Target, thiamin pyrophosphokinase from bacteria (possibly a single domain): MPKGQHTVEKDKSYPYISFIPMTDDVELSLAGFKYNLARQMLNIGSTLTISNEIESLQAKVTVHDGLILQIRSTDLN

Starting binder, a nanobody: DVQLVESGGGLVQPGGSLRLSCAASGRLSNVLVMGWFRQAPGKAREFVVAIDRSGRTHDAVSLEGRFTISRDNAKNTVYLQINSLRPEDTAVYYCASVSFTDTYVGGMRLLRRYWGQGTLVTVSS

Here is the predicted structure of the unmutated complex.
Amino acid sequence: MPKGQHTVEKDKSYPYISFIPMTDDVELSLAGFKYNLARQMLNIGSTLTISNEIESLQAKVTVHDGLILQIRSTDLN
Amino acid sequence: DVQLVESGGGLVQPGGSLRLSCAASGRLSNVLVMGWFRQAPGKAREFVVAIDRSGRTHDAVSLEGRFTISRDNAKNTVYLQINSLRPEDTAVYYCASVSFTDTYVGGMRLLRRYWGQGTLVTVSS
Repeated sequence: MPKGQHTVEKDKSYPYISFIPMTDDVELSLAGFKYNLARQMLNIGSTLTISNEIESLQAKVTVHDGLILQIRSTDLN
Repeated sequence: DVQLVESGGGLVQPGGSLRLSCAASGRLSNVLVMGWFRQAPGKAREFVVAIDRSGRTHDAVSLEGRFTISRDNAKNTVYLQINSLRPEDTAVYYCASVSFTDTYVGGMRLLRRYWGQGTLVTVSS
């Protein structure tokens, strides 16, 4: 996901969504998620990369800086 | 925990091709994504390409599709095919993975990243 605002939607087949920093100095906001973020700074070694869930019909991801990878998943444990 | 071992680095000529391997072992059931980063001398570690559990690939746009990831699930190994090699591709190439942990903070499930030791690729310089 490049810099900018992105809309994401629920996927019944893949209920979990993770955002993984791919550069240092990622700045990220999440709205409409179970666990929201407000301009959170992340680095490539950050342990605060989370498995999240979308609560709204549509949620918003804002990448203020850096590069982030979005991965959808099921509960694997 | 996950252990990653890269192989296949070496000296190649410009315009050549090389395939790197990353053998994974340990707790693989929790691995969410595997991929490759590289670090050229004096530069920050740079994302190259990744593959998730579904087989979807993600690559850095700046690398113009010269880098292809594939996976052999029977061997728990991912590969990086590097084509049309250029001197600026000279770097240490690192395999990386991201796994779910059993740790929750405020109801959030934490992820953890693991790195291999790296394998050096030198393009005729």

The site combined hydrophobic strand residues of the target, I20, L69 and I71, with loop residues including M22, Y35, I44, T49, I50 and S51. The nanobody's CDR3 paired its backbone with target T49 and S51, CDR1 and CDR2 lay against target L69 and I71, and the framework covered target M22 and I44.

All structures and binding effects here, however plausible, were computed rather than measured. Numbering runs sequentially along each chain, not by an antibody scheme. Substitutions were always in the binder, and each step was made from and compared with the template, the best design so far.

## Step 1

R to Y at position 109 and L to V at position 110, both in CDR3, were computed to be strongly unfavorable. No reliable pose emerged. Binder R109 had formed a backbone hydrogen bond with target S51 and a salt bridge with target D75. Tyrosine could not supply that charge, a possible contributor.

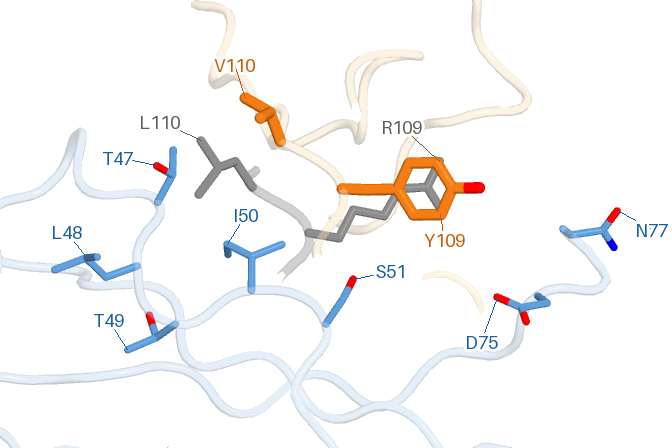
R to Y at 109 and L to V at 110 near target I50, S51 and D75, with old side chains gray, new ones orange and target residues blue. Throughout, dashed lines are the polar contacts of just the one model drawn; the discussion ignores those that don't recur across predictions.

## Step 2

For V to L at position 33 (CDR1) and M to L at position 108 (CDR3), the predicted effect was positive. The longer L33 packed against target L69, which valine had only grazed. L108 kept methionine's contacts with target Y35 and I50 and added K34, N52 and E53, suggesting that a branched side chain fitted this pocket well. Both leucines entered the template.

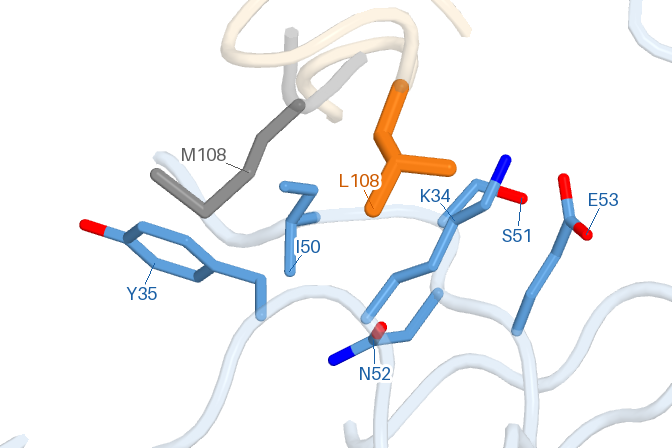
M to L at 108 among target K34, Y35, I50, N52 and E53.

## Step 3

N to S at position 30 and L to F at position 32, in CDR1, were computed to be unfavorable. Position 30 lost its faint contact with target N77, while F32 met target I71 just as leucine had. The ring gained no new partner, and CDR3 contacts with target I50 and S51 were lost.

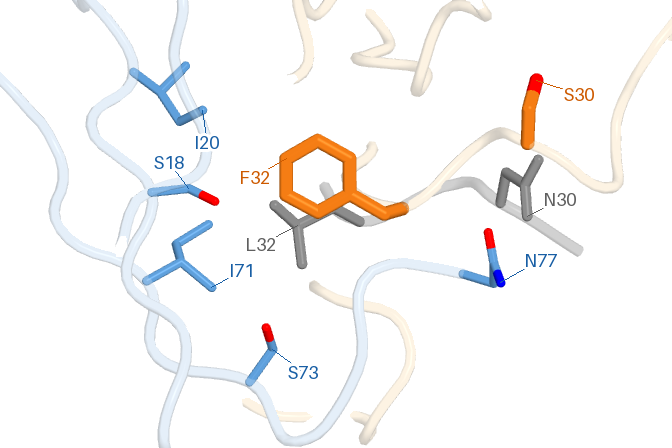
N to S at 30 and L to F at 32 near target I71 and N77.

## Step 4

The predicted effect of L to F at position 108 with R to Q at position 112 was strongly negative. Q112 settled against target T47, but F108 retained only target Y35 from leucine's pocket, and binder L111 lost target I50. The rigid ring may have fitted poorly.

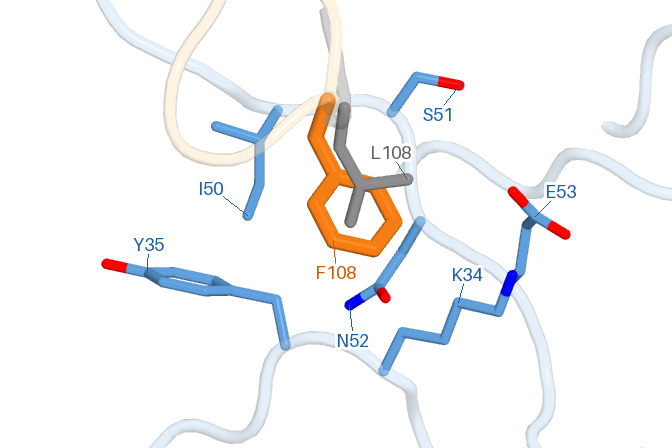
L to F at 108 beside target K34, Y35 and I50.

## Step 5

Combining L to F at position 32 with R to V at position 112 was computed to be strongly unfavorable. F32 reached target S18 as well as I71, and V112 made no lasting contact. The pose shifted and binder L108 lost target K34 and N52, so the local gain apparently came at a cost elsewhere.

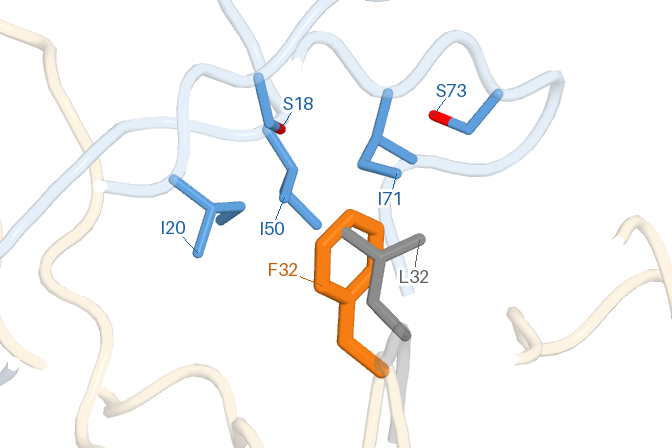
L to F at 32 near target S18 and I71.

## Step 6

L to D at position 108 and R to Y at position 112 had a strongly negative predicted effect. The complex could not be modelled with confidence. Binder R112 had only brushed target T47, so the likelier cause was a carboxylate replacing leucine beside target I50 and the acidic E53.

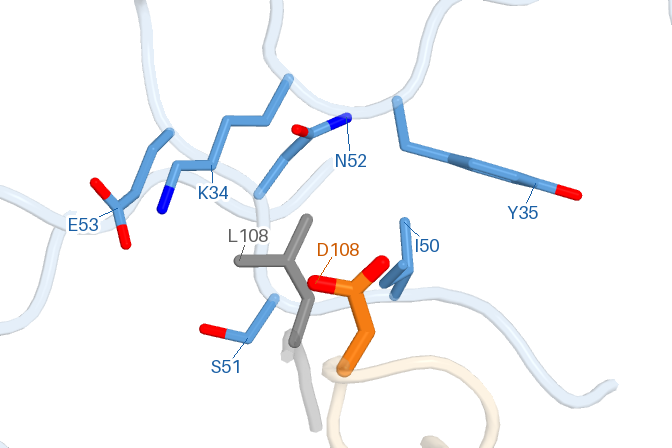
L to D at 108, overlaid on the earlier pose, near target Y35, I50 and E53.

## Step 7

F to R at position 100 and R to F at position 113, both in CDR3, were computed to be favorable. R100 traded packing on target S51 for a hydrogen bond to the backbone of target T74. F113 gave up arginine's hydrogen bonds to the backbone of target P21 and I44, and packed on I20, I44 and G45. Each side chain plausibly suited its surroundings better, one polar and the other hydrophobic. Both were carried forward.

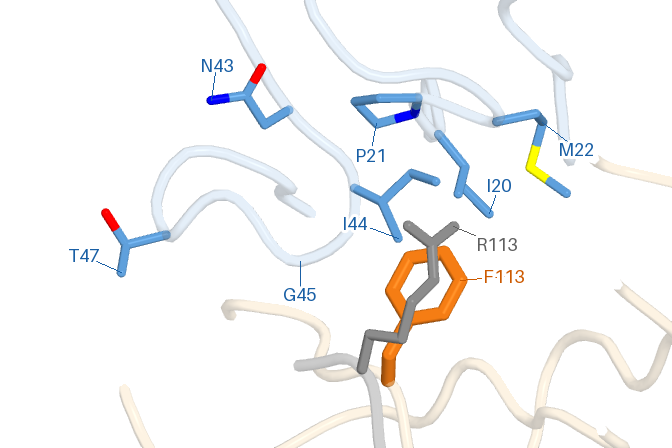
R to F at 113 against target I20, I44 and G45.

## Step 8

With L to T at position 32 and G to S at position 106 (CDR3), the predicted effect was strongly negative. Both positions touched the target only lightly, before and after, so their own contacts explained little. Elsewhere, binder R100 lost its bond to target T74 and binder V105 left target Y35, perhaps because replacing glycine constrained the loop.

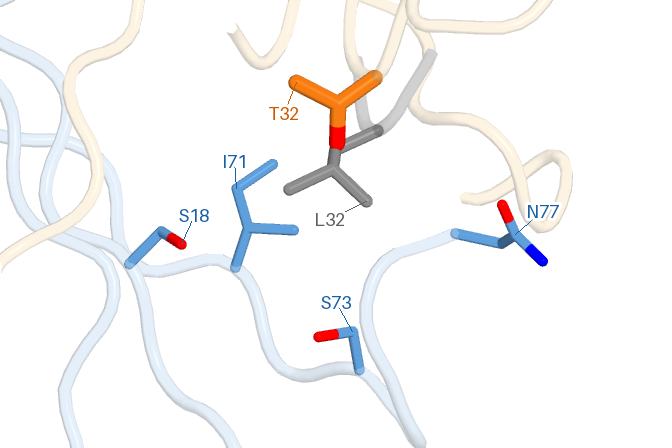
L to T at 32 near target S18, I71 and S73.

## Step 9

L to W at position 108 and F to L at position 113 were computed to be strongly unfavorable. Of its former partners, position 108 kept only target Y35, and position 113 only target G45. Tryptophan seemed too bulky for one pocket, and leucine too small to span the other.

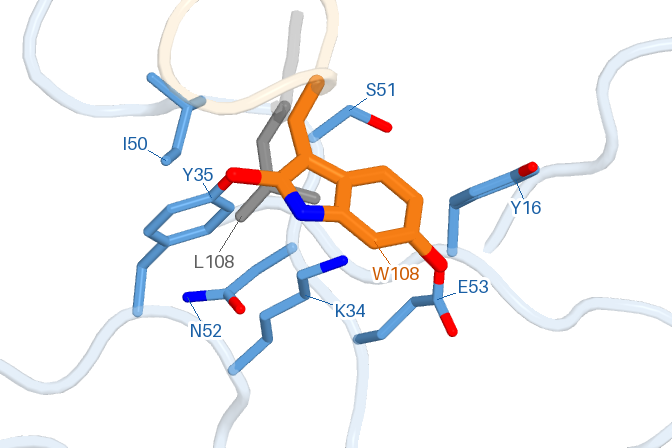
L to W at 108 near target K34, Y35 and I50.

## Step 10

The predicted effect was strongly negative for L to Y at position 110 with L to V at position 111. Y110 moved from target I50 to T47 and L48, and the backbone hydrogen bond of position 111 switched from target T49 to T47. The pose shifted, suggesting that CDR3 had slipped out of register.

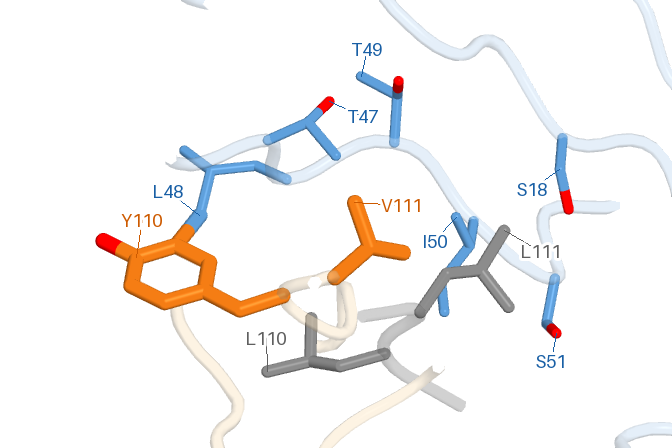
L to Y at 110 and L to V at 111 along target T47 to S51.

## Step 11

R to Q at position 53 (CDR2) and V to Q at position 98 (CDR3) were computed to be unfavorable. Q53 exchanged target N77 for packing on S73 and a hydrogen bond to the T74 backbone. Q98 still lay on target I20, where a polar amide probably suited the hydrophobic surface less well than valine.

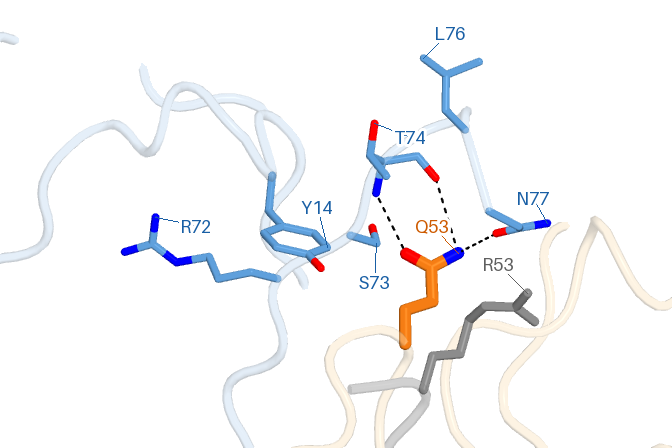
R to Q at 53 near target S73, T74 and N77.

## Step 12

D to K at position 52 (CDR2) and L to K at position 110 had a positive predicted effect. Aspartate had only skimmed target I71, whereas K52 packed on target L69 and hydrogen-bonded to the Q70 backbone. K110 kept leucine's contact with target I50, while adding packing on T47 and a bond to its backbone. Lysine can do both jobs, having a hydrocarbon stem and a hydrogen-bonding tip. Both lysines joined the template.

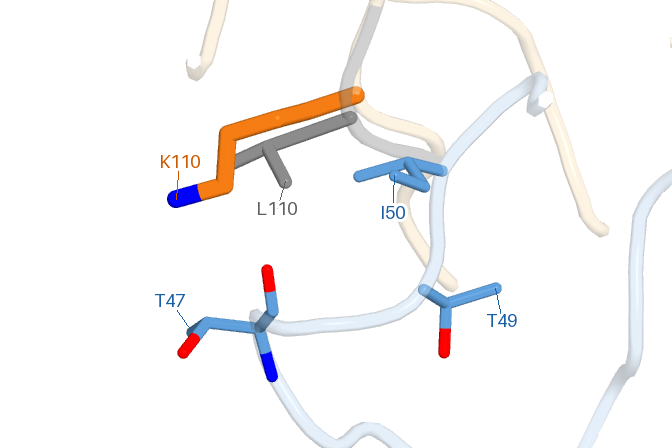
L to K at 110 beside target T47, T49 and I50.

## Step 13

V to P at position 98 and F to P at position 113 were computed to be strongly unfavorable. No dependable pose was found. Both original residues had covered target I20, and proline's restricted backbone may also have distorted the base of CDR3.

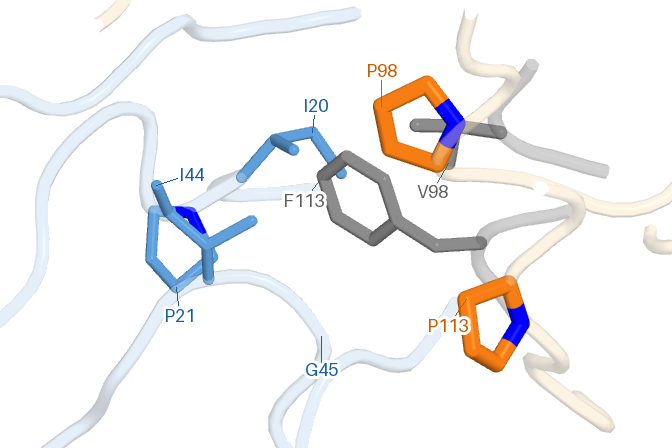
V to P at 98 and F to P at 113, overlaid on the earlier pose, near target I20 and I44.

## Step 14

For L to P at position 111 with F to L at position 113, the predicted effect was strongly negative. The pose was again uncertain. Proline lacks an amide hydrogen and probably disrupted backbone pairing with target T49, while position 113 lost the ring that had covered target I20 and I44.

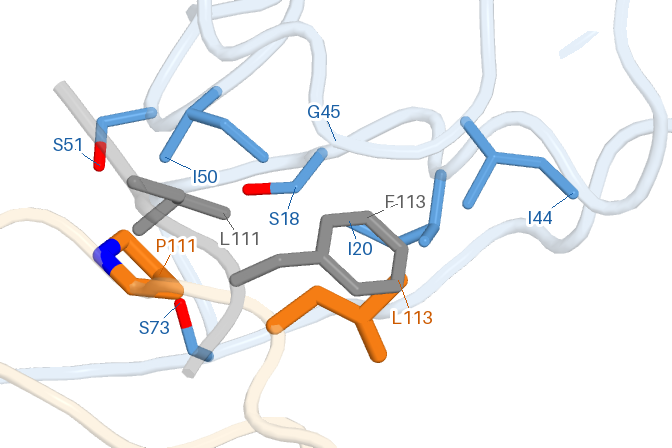
L to P at 111 and F to L at 113 near target I20, I44 and I50.

## Step 15

L to Y at position 108 and R to Y at position 109 were computed to be strongly unfavorable. Y109 preserved the backbone bond with target S51. Y108 kept target Y35 and I50 but lost K34, N52 and E53, and binder K110 released target T47. A ring at 108 again appeared to unsettle the loop.

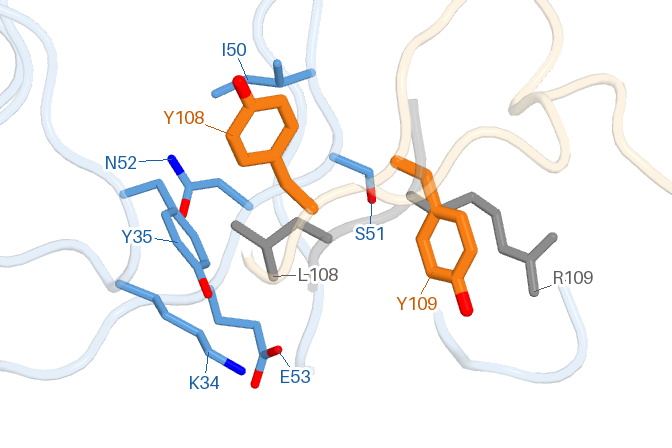
L to Y at 108 and R to Y at 109 near target Y35, I50 and S51.

## Step 16

R to F at position 100 and K to M at position 110 gave a strongly negative predicted effect. The hydrogen bonds to the backbone of target T74 and T47 both vanished. F100 made only glancing contacts and M110 kept just target I50, which suggested that polar tips mattered at one or both positions.

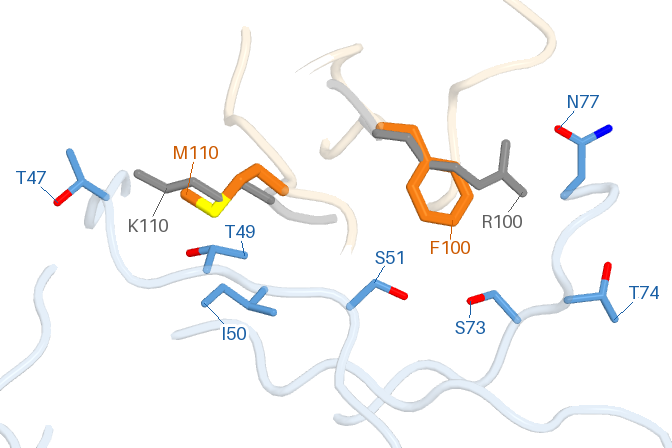
R to F at 100 and K to M at 110 near target T47, I50 and T74.

## Step 17

Pairing R to I at position 53 with L to F at position 108 was computed to be unfavorable. I53 lost arginine's contact with target N77. F108 held target K34, Y35 and I50 but not N52 or E53, and binder K110 lost its bond to target T47. As in step 4, phenylalanine engaged less of the pocket than leucine.

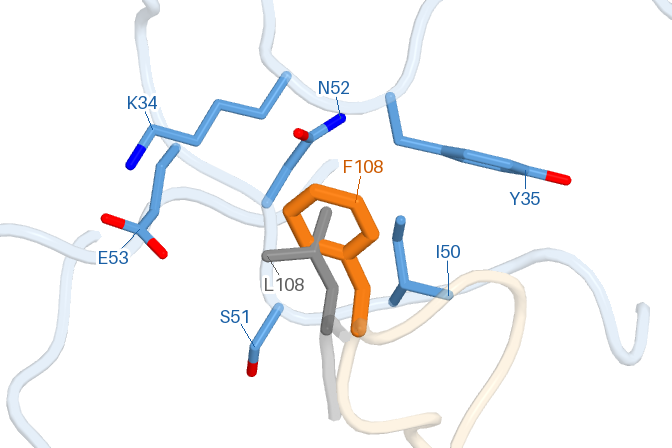
L to F at 108 among target K34, Y35, I50 and E53.

## Step 18

The predicted effect of L to M at position 33 with L to R at position 111 was strongly negative. R111 gained hydrogen bonds to target S18 and S73 and a salt bridge with D75, but left I50. M33 loosened from target L69 and I71, and binder L108 lost target K34 and N52. The new polar bonds apparently did not repay the lost packing and the cost of burying a charge.

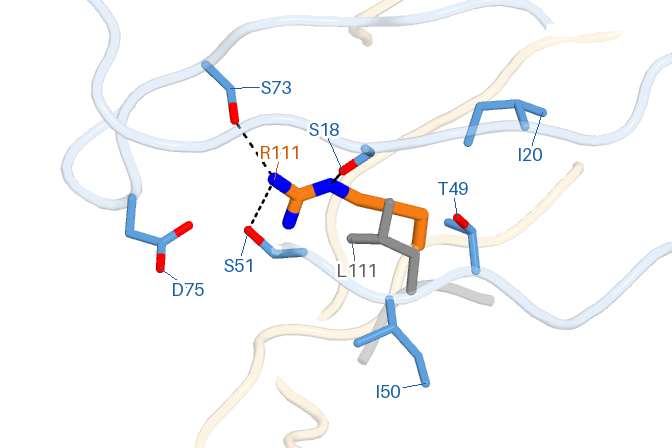
L to R at 111 near target S18, I50, S73 and D75.

## Step 19

L to P at position 32 and L to T at position 108 were computed to be strongly unfavorable. P32 still touched target I71, but T108 left the pocket for target Y16. CDR3 also lost its hydrogen bonds with target T47, T49 and S51, consistent with leucine having helped to anchor the loop.

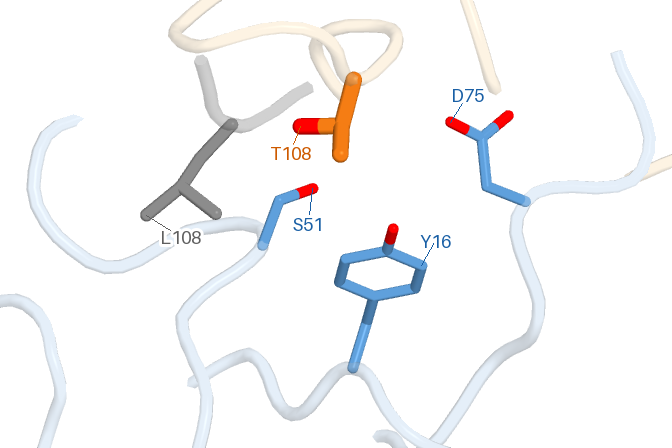
L to T at 108, with the old binder overlaid on the new pose, near target Y16, S51 and D75.

## The final design

The best design was the template from step 12: DVQLVESGGGLVQPGGSLRLSCAASGRLSNVLLMGWFRQAPGKAREFVVAIKRSGRTHDAVSLEGRFTISRDNAKNTVYLQINSLRPEDTAVYYCASVSRTDTYVGGLRKLRFYWGQGTLVTVSS

It carried L33, K52, R100, L108, K110 and F113 as substitutions, had a confidently modelled interface, and was predicted to bind far better than the starting nanobody. These substitutions arrived in pairs, so their individual contributions remained unresolved.

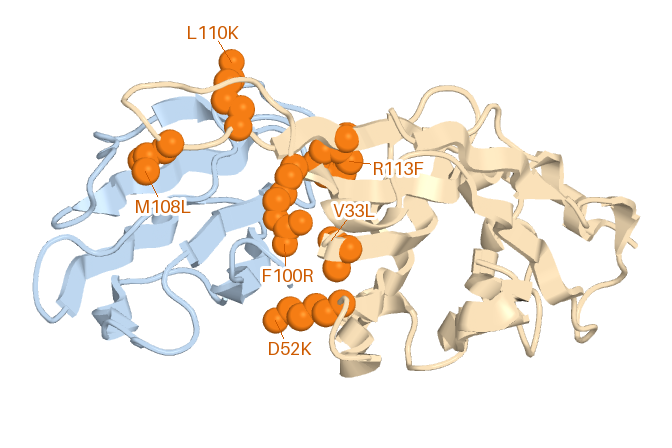
The final complex, with the target pale blue, the binder pale orange and the substituted side chains as orange spheres.

## What the target wants

The predictions favored a CDR3 held in register, with binder positions 109 and 111 paired to the backbone of target S51 and T49. Around this pairing they favored leucine at 108 for the pocket by target Y35 and I50, leucine at 111 on target I50, and phenylalanine at 113 across target I20, I44 and G45. Binder V98 covered target I20, leucines at 32 and 33 covered target I71 and L69, and framework F37, F47 and W115 covered target M22 and I44.

Long, positively charged side chains were favored at binder positions 52, 100 and 110, where they reached the backbone of target Q70, T74 and T47. The predictions argued against designs with aromatic or small polar residues at 108, smaller residues at 113, arginine at 111 or proline in the contacting parts of CDR3. New contacts generally did not help when the existing CDR3 packing was lost along the way.